Engineer: The target is an archease domain-containing protein from unclassified Candidatus Omnitrophota, and the binder is a nanobody. Residues are numbered sequentially along each chain.

Target: MKKFELIEHTADIGVRVYAEDLKELFKNSAQALISLLVNEKKEGRKEKAIKLEAESLEELLVNWLNELISLFFAEKFLFCSCDLEIKENKPLKTLEAKIKGIDFDPYSNKINMEIKAATYHNLKIKKKQDKLEVDIIFDI
Starting nanobody: EVQLVESGGGLVQAGGSLRLSCVASGIIFDNGLTAWYRQPPGNERDWVATIINDLTAYADSVKGRFTVSRDNAKNTLYLQMNSLEPEDTATYYCWDRRNKIWGQGTLVTVSS

Modelled complex:
Amino acid sequence: MKKFELIEHTADIGVRVYAEDLKELFKNSAQALISLLVNEKKEGRKEKAIKLEAESLEELLVNWLNELISLFFAEKFLFCSCDLEIKENKPLKTLEAKIKGIDFDPYSNKINMEIKAATYHNLKIKKKQDKLEVDIIFDI
Amino acid sequence: EVQLVESGGGLVQAGGSLRLSCVASGIIFDNGLTAWYRQPPGNERDWVATIINDLTAYADSVKGRFTVSRDNAKNTLYLQMNSLEPEDTATYYCWDRRNKIWGQGTLVTVSS
């Protein structure tokens, strides 16, 4: 099953992400982001914990991706993989992740492109035939 | 000196194929975002295809017929165009986002 694909050119860049469930949707979205930033898949051994809360799953997804963007550009940490859990409690949705990555300086190494943020532009998690899909537009 | 040079355009009959090349000098494509655009006679420049890393995207009008690829060893971007139609007649340009430069264009004419 395809995890993600590039979508139509604009002044920004976008990906369409596919998954069987929310956990996989968030993981595949992270992998899409990383594919835009760097060339090769890497295995990471440095661990970090991320805990996020939001009022909606869409907000939670944007917060998740923006945390990974911030880790990459501000803390020079390249996300590689994760274990995560999403709880749809009311009033807040929560994400708890144990991520693995490597030290990677985006200012000393060649990267594919710079990304400023994941955006809310037309952001909606859609359910199609028991599968999930989301289009994510990044500000560059 | 930094430049992109397209080649491979020409006259082809409908149903035929062409492969366009765009060679970069003074810069390296690597896995950055590069794209093909085309400008039909008397019309605006339209997006055709994009490649970044190993991800590609295509305009609906060319999907299934055109394939964008890159050979980093040759520092060259390619556009394979199959099943050409008269509506594909245009000047084709390559574009590199990192350096914000265009090539000079190569003319493709598809005849009936």
């Amino acid at each position: 099953m395809k995890k993600f694909e590039l979508i139509e050119h604009t002044a920004d860049i976008g990906v369409r992400v596919y998954a069987e469930d929310l956990k996989e949707l968030f993981k595949n979205s992270a992998q899409a982001l990383i594919s835009l930033l760097v060339n090769e898949k890497k295995e990471g051994r440095k661990e970090k914990a991320i805990k996020l809360e939001a009022e909606s799953l869409e907000e939670l997804l944007v917060n998740w991706l923006n945390e990974l963007i911030s880790l990459f550009f501000a803390e020079k940490f390249l996300f590689c993989s994760c274990d995560l859990e999403i709880k749809e409690n009311k009033p807040l949705k929560t994400l708890e992740a144990k991520i693995k990555g490597i030290d990677f300086d985006p200012y000393s190494n060649k990267i594919n492109m710079e990304i400023k943020a994941a955006t809310y532009h037309n952001l909606k998690i859609k359910k199609k035939q028991d599968k999930l899909e989301v289009d994510i537009i990044f500000d560059i | 000196e930094v430049q992109l040079v397209e080649s491979g355009g020409g006259l082809v009959q409908a149903g035929g194929s062409l492969r366009l090349s765009c060679v970069a000098s003074g810069i390296i494509f690597d896995n950055g975002l590069t794209a093909w655009y085309r400008q039909p006679p008397g019309n605006e420049r339209d997006w055709v295809a994009t490649i970044i890393n190993d991800l590609t995207a295509y305009a609906d009008s060319v999907k299934g017929r055109f394939t964008v690829s890159r050979d980093n060893a040759k520092n060259t971007l390619y556009l394979q165009m199959n099943s050409l139609e008269p509506e594909d007649t245009a000047t084709y340009y390559c574009w590199d986002r990192r350096n914000k430069i265009w090539g000079q264009g190569t003319l493709v004419t598809v005849s009936s």

Analyst: Every structure and binding effect discussed here is a computed prediction; nothing has been measured.

Engineer: Round one takes Arg97, in the nanobody's CDR3, to His. Does that leave predicted binding intact?

Analyst: Yes, and it is predicted to improve it. Arg97 lies against the target's Ile140, and His97 keeps that contact. Elsewhere, the nanobody's Ala57 also gains a contact with target Ile7. Ile140 is greasy, so a mostly neutral ring may suit it better than a full positive charge. His97 is carried forward in the new incumbent.

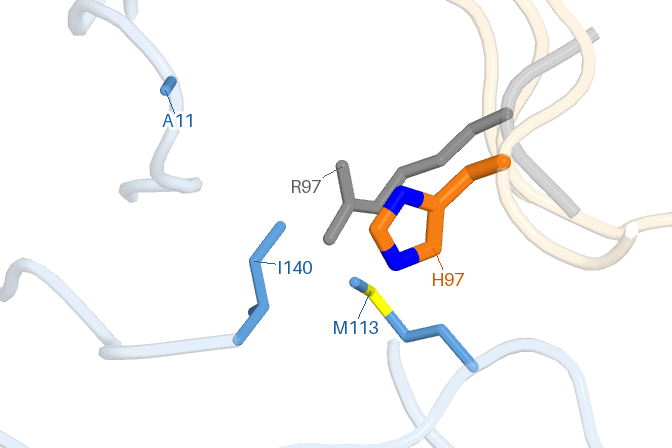
Close-up of Arg97 to His with target residues Ala11, Met113 and Ile140; the old side chain is gray, the new one orange and the target blue. Throughout, dashed lines are the polar contacts of just the one model drawn; a bond that most other predictions lack is treated as absent in the text.

Engineer: Round two moves to CDR1, with Asp30 to Glu. Give a verdict on predicted binding: tighter, looser or the same?

Analyst: About the same. Asp30 sits beside the target's Lys110, and Glu30 does too. Both side chains are negatively charged, so either should suit a lysine; the extra length appears to matter little. The incumbent keeps Asp30.

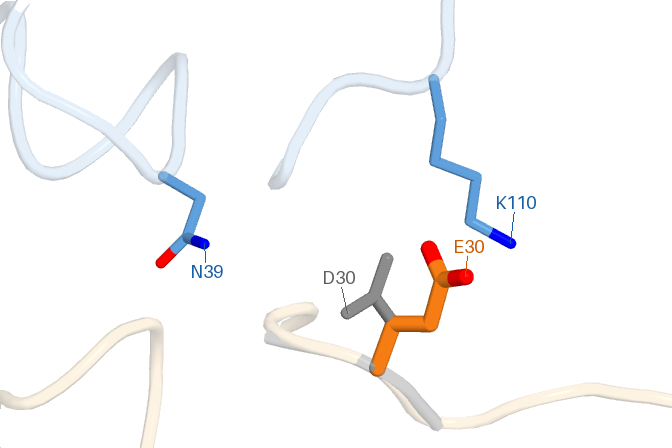
Close-up of Asp30 to Glu, with target residues Asn39 and Lys110 drawn.

Engineer: Round three changes Asn53, in CDR2, to Thr. Does this variant represent an improvement in predicted binding?

Analyst: No, a regression. The side chain of Asn53 hydrogen-bonds to the backbone of the target's Ser35. Thr53 gives that bond up and leans on target Asn112 instead. The likely reason is that threonine's shorter polar group is a poorer match for this backbone. Asn53 stays.

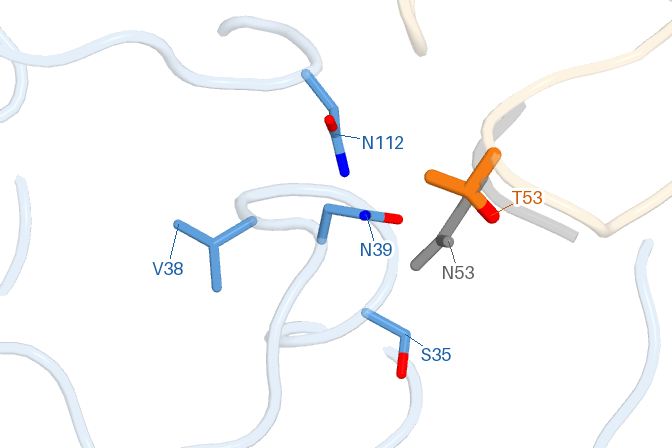
Close-up of Asn53 to Thr, with target residues Ser35, Val38, Asn39 and Asn112 drawn.

Engineer: Round four makes two changes together in CDR1: Asn31 to Leu and Gly32 to Asp. Is predicted binding up, down or flat?

Analyst: Down, by a wide margin. Asn31 had hydrogen-bonded to the target's Asn39 and rested against it; Leu31 sits against Lys110 instead. Asp32, like Gly32 before it, makes only marginal contact with the target. Ala57 also loses its touch on Ile7. Trading a polar side chain for a greasy one beside Asn39 may contribute, but this pair can't show which change does the damage. Neither is kept.

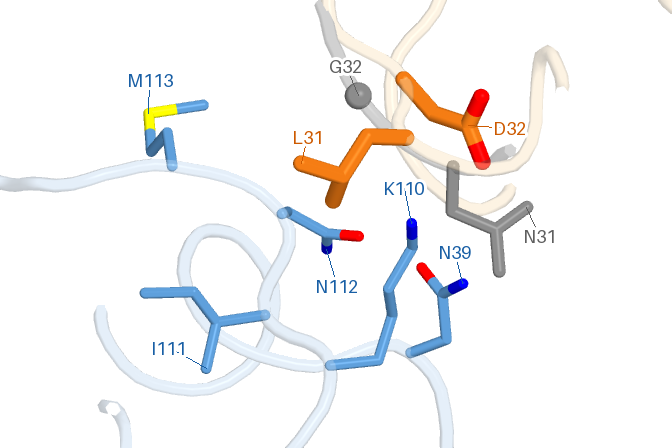
Close-up of Asn31 to Leu with Gly32 to Asp, the old binder laid onto the new pose, with target residues Asn39, Lys110, Ile111, Asn112 and Met113 drawn.

Engineer: Round five returns to position 31 alone, Asn31 to Lys. Does it leave predicted binding intact?

Analyst: No, it is predicted to impair binding. Lys31 still lies against the target's Asn39, but the hydrogen bond that Asn31 made there is gone. Lys110 is also close to this part of the nanobody, so an added positive charge is plausibly unwelcome. The incumbent keeps Asn31.

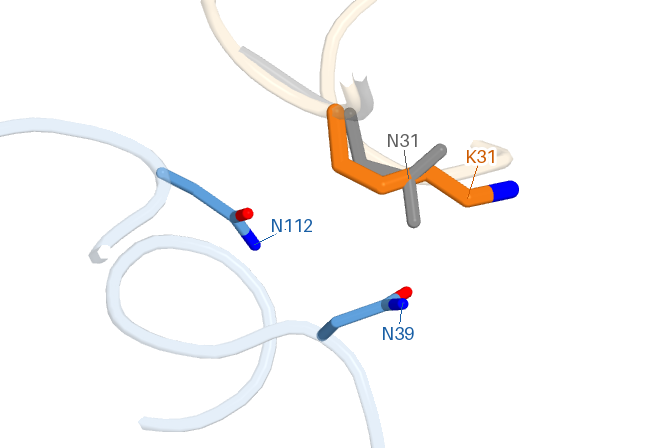
Close-up of Asn31 to Lys, with target residues Asn39 and Asn112 drawn.

Engineer: Round six tests Asn31 to Leu without any partner. Tighter, looser or the same, as predicted?

Analyst: Much looser. Leu31 stays in contact with the target's Asn39 but loses the hydrogen bond. Contacts fade elsewhere too: Asp30 with Lys110, Thr50 with Leu6, and His97 with Ile140. A side chain with no polar group is probably a poor neighbor for Asn39. This single change is enough for a large predicted loss, so whatever Asp32 added in round four remains unknown. Asn31 stays.

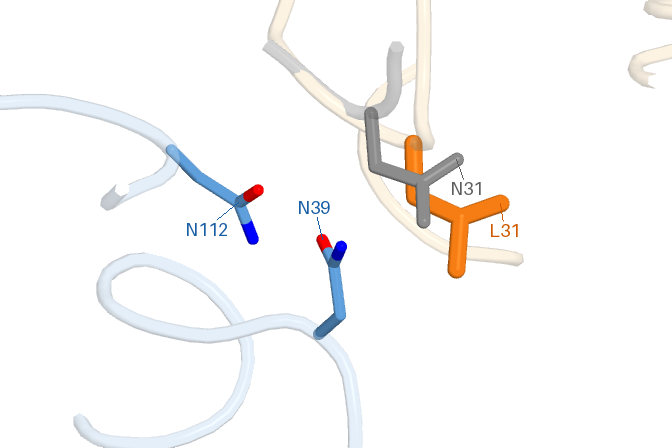
Close-up of Asn31 to Leu, with target residues Asn39 and Asn112 drawn.

Engineer: Round seven turns to Tyr58, at the end of CDR2, and makes it His. Does this variant represent an improvement in predicted binding?

Analyst: No; binding is predicted to be about the same. Neither Tyr58 nor His58 holds a lasting contact with the target, which probably explains why the swap has so little effect. Tyr58 remains in the incumbent.

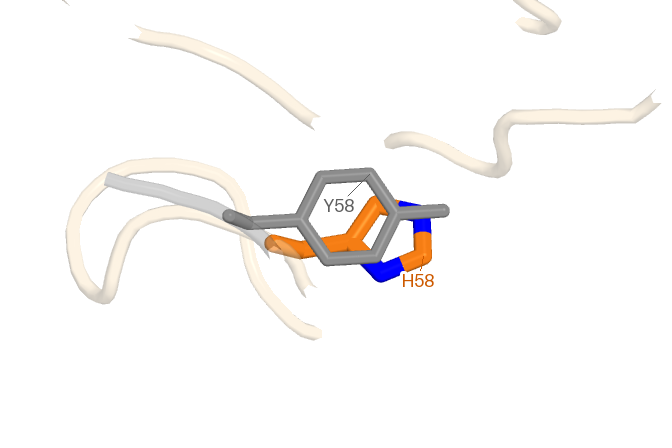
Close-up of Tyr58 to His; no target residue is close enough to be drawn.

Engineer: Round eight changes Leu33, in CDR1, to Lys. Up, down or flat?

Analyst: Down sharply, by prediction. Leu33 nestles against the target's Met113. Lys33 leaves it, reaching the backbone of Asp12 with a side-chain hydrogen bond and touching Ile13. The new bond evidently doesn't compensate. A charged side chain is likely costly where a greasy one had met methionine. Leu33 stays.

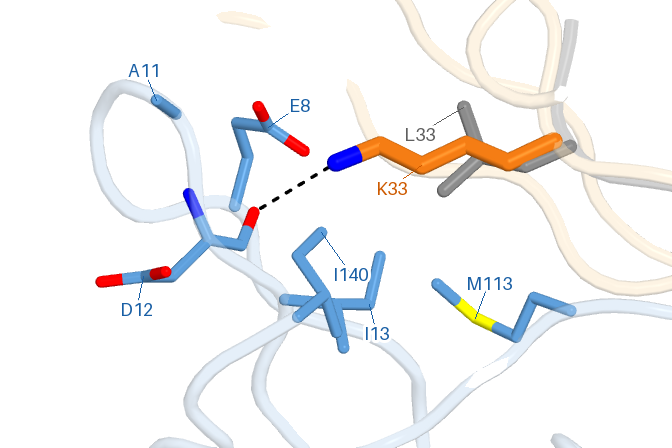
Close-up of Leu33 to Lys, with target residues Glu8, Ala11, Asp12, Ile13, Met113 and Ile140 drawn.

Engineer: Round nine is Asn31 to Tyr. Does that leave predicted binding intact?

Analyst: Yes, and it is predicted to improve it. Tyr31 gives up the hydrogen bond between Asn31 and the target's Asn39 but still lies against that residue. The broad aromatic ring probably offers more surface for contact, while its hydroxyl keeps some polar character. Tyr31 joins His97 in the new incumbent.

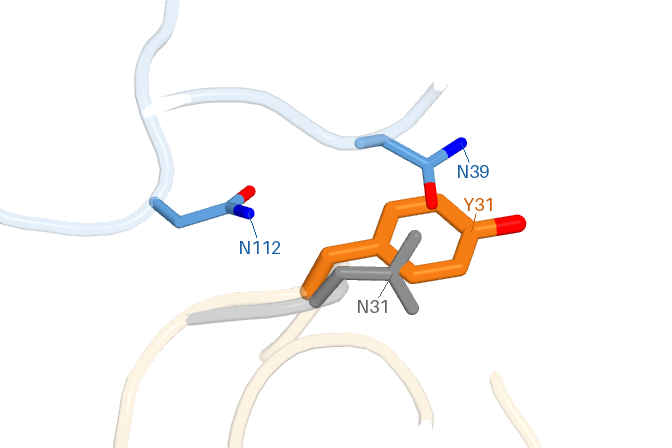
Close-up of Asn31 to Tyr, with target residues Asn39 and Asn112 drawn.

Engineer: Round ten trims Ile52, in CDR2, to Val. What is the predicted verdict: tighter, looser or the same?

Analyst: Looser. Ile52 touches five target residues: Leu6, Ile13, Leu36, Asn112 and Met113. Val52 keeps only Leu6. The two side chains are equally greasy, but valine is one carbon smaller, so it probably fills this mostly hydrophobic pocket less well. Ile52 stays.

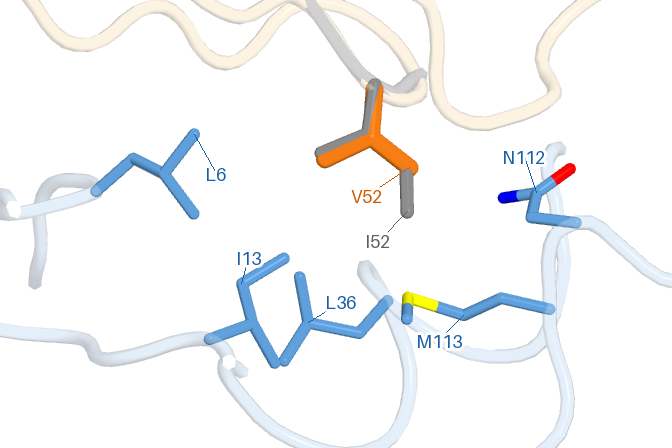
Close-up of Ile52 to Val, with target residues Leu6, Ile13, Leu36, Asn112 and Met113 drawn.

Engineer: Round eleven changes the incumbent's Tyr31 to Gln. Does the variant represent an improvement in predicted binding?

Analyst: No, a large regression. Gln31 still rests against the target's Asn39, just as Tyr31 does, so the listed contacts alone don't account for the size of the drop. The obvious difference is the missing aromatic ring, which is the likeliest reason. Tyr31 is retained.

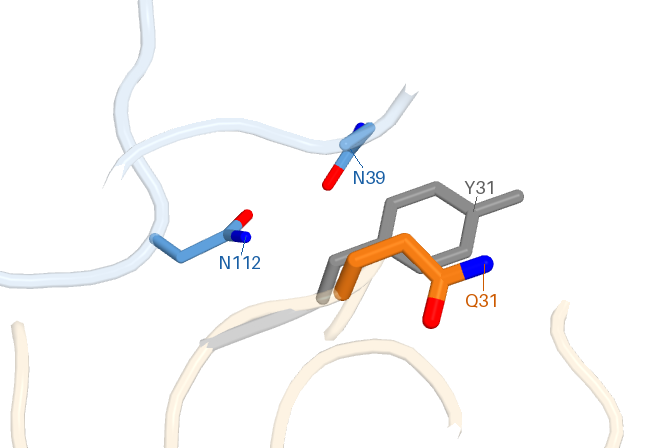
Close-up of Tyr31 to Gln, with target residues Asn39 and Asn112 drawn.

Engineer: Round twelve goes back to position 52, with Ile52 to Gly. Is predicted binding up, down or flat?

Analyst: Down, and far down. Ile52 touches Leu6, Ile13, Leu36, Asn112 and Met113 on the target. With Gly52, the model doesn't settle on a placement reliable enough to read contacts from. Glycine has no side chain to fill the space isoleucine occupied, which probably underlies the loss. Ile52 stays.

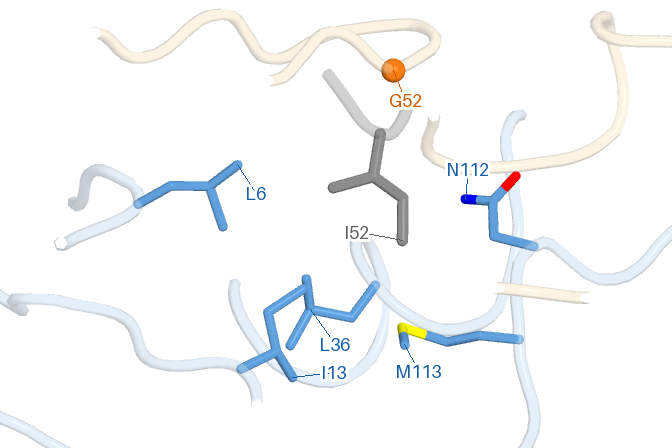
Close-up of Ile52 to Gly, with target residues Leu6, Ile13, Leu36, Asn112 and Met113 drawn.

Engineer: Round thirteen pairs two CDR1 changes, Phe29 to Leu and Asp30 to Glu. Do they leave predicted binding intact?

Analyst: Yes, and they are predicted to improve it. Position 29 has no lasting target contact before or after. Asp30 had a salt bridge with the target's Lys110; Glu30 instead hydrogen-bonds to Asn39 through its own backbone. Tyr31 now also touches Lys110, Gly32 gains a backbone hydrogen bond to Asn112, and the nanobody's Arg98 no longer crowds Lys110 with like charge. A small shift of the loop could explain this. Asp30 to Glu was neutral alone, but that was with Asn31, and Phe29 to Leu has no solo test, so the credit stays shared. Leu29 and Glu30 join Tyr31 and His97 in the new incumbent.

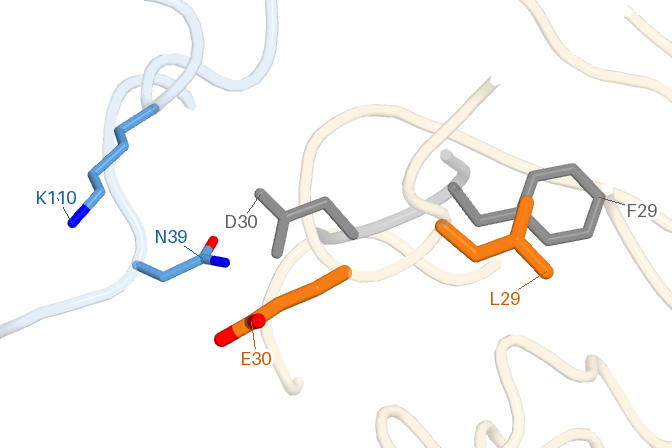
Close-up of Phe29 to Leu with Asp30 to Glu, with target residues Asn39 and Lys110 drawn.

Engineer: Round fourteen changes two neighbors, Glu30 to Asp and Tyr31 to Asp. Tighter, looser or the same, as predicted?

Analyst: Much looser. Asp30 regains the salt bridge with the target's Lys110, and Asp31 hydrogen-bonds to Asn39. Against that, Glu30's backbone bond to Asn39, Tyr31's contact with Lys110 and Gly32's backbone bond to Asn112 all vanish. Losing the aromatic ring at 31 is a plausible cause, though the pair doesn't separate the two changes. Glu30 and Tyr31 stay.

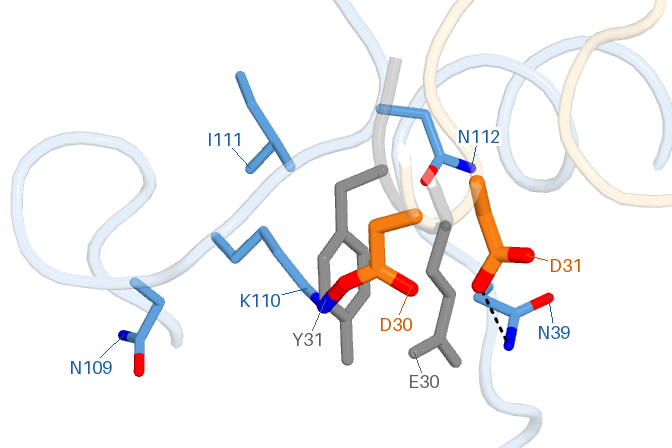
Close-up of Glu30 to Asp with Tyr31 to Asp, with target residues Asn39, Asn109, Lys110, Ile111 and Asn112 drawn.

Engineer: Round fifteen alters CDR2 twice: Asn53 to His and Leu55 to Trp. Does this variant represent an improvement in predicted binding?

Analyst: No, a large regression. Asn53 hydrogen-bonds through its side chain to the backbone of the target's Ser35 and Val38 and lies against Asn39; Leu55 sits against Phe4 and Leu6. Neither replacement gets a trustworthy modelled position. Both are bulkier, so crowding is possible, but the blame can't be divided. Asn53 and Leu55 stay.

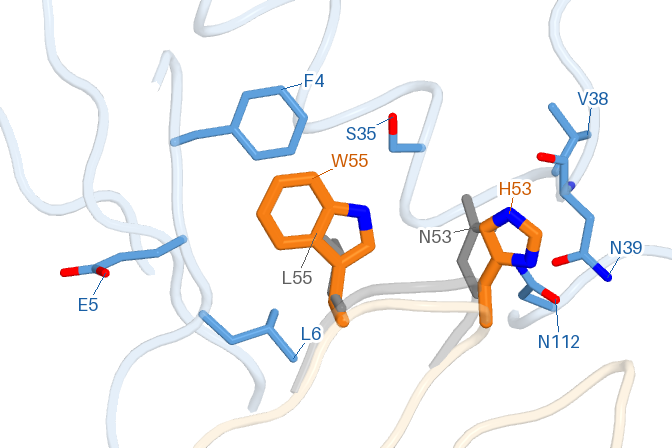
Close-up of Asn53 to His with Leu55 to Trp, with target residues Phe4, Glu5, Leu6, Ser35, Val38, Asn39 and Asn112 drawn.

Engineer: Round sixteen is Gly32 to Arg, in CDR1. Up, down or flat?

Analyst: Far down, by prediction. Gly32 makes a backbone hydrogen bond to the target's Asn112. Arg32's side chain bonds to the backbone of Asn109 and rests on Asn112, but contacts around it disappear: Glu30's backbone bond to Asn39, Tyr31's touch on Lys110 and Arg98's bond to the backbone of Ile111. A long, positively charged side chain is probably a poor fit so near Lys110. Gly32 stays.

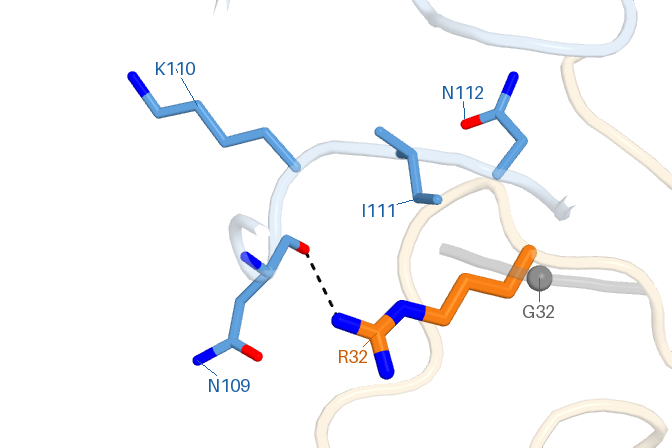
Close-up of Gly32 to Arg, with target residues Asn109, Lys110, Ile111 and Asn112 drawn.

Engineer: Round seventeen tries Gly32 to Ser. Does it leave predicted binding intact?

Analyst: Yes, essentially untouched. Ser32 loses the backbone hydrogen bond to the target's Asn112 and only grazes that residue, while Leu33 gains a contact with Ile13. Serine is small and uncharged, which probably lets the loop tolerate it. With no clear gain, Gly32 stays.

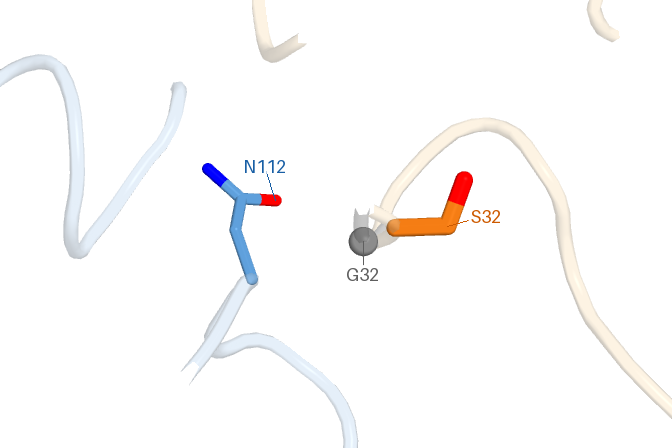
Close-up of Gly32 to Ser, with target residue Asn112 drawn.

Engineer: Which design stands as the overall best?

Analyst: The round thirteen design, carrying Leu29, Glu30, Tyr31 and His97. It is predicted to bind far better than the starting nanobody, with a confidently modelled interface.

Final nanobody: EVQLVESGGGLVQAGGSLRLSCVASGIILEYGLTAWYRQPPGNERDWVATIINDLTAYADSVKGRFTVSRDNAKNTLYLQMNSLEPEDTATYYCWDHRNKIWGQGTLVTVSS

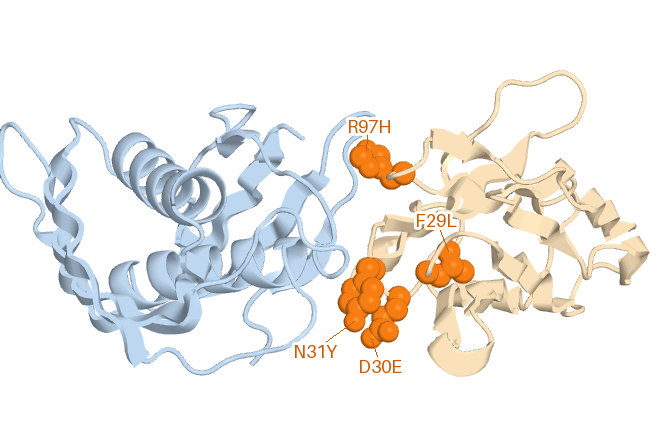
The whole final complex, with the target pale blue, the binder pale orange and the side chains that differ from the start shown as orange spheres.

Engineer: What does this target want from a binder?

Analyst: The predictions favor a greasy core with a polar, aromatic edge. At the core, Ile52 meets Leu6, Ile13, Leu36 and Met113, and even valine is too small. Leu33 should stay greasy against Met113; lysine there is heavily penalized. Leu55 covers Phe4 and Leu6, but its only test was paired with a change at 53, so its own tolerance is unknown.

At the edge, position 53 favors asparagine, whose side chain bonds to the target's backbone; threonine is worse, and histidine was tried only alongside Trp55. Position 31 favors tyrosine, beside Asn39 and Lys110. Leucine and lysine fall below even the original asparagine, and glutamine falls well below tyrosine. Position 30 accepts either acid when changed alone. Position 32 tolerates glycine or serine but not arginine, while aspartate was never isolated. At 97, histidine is favored over arginine beside Ile140.

So the predictions advise against shrinking Ile52, placing a charge at 33, or adding positive charge near Lys110. Position 58 seems to matter little, and the value of Leu29 by itself remains open.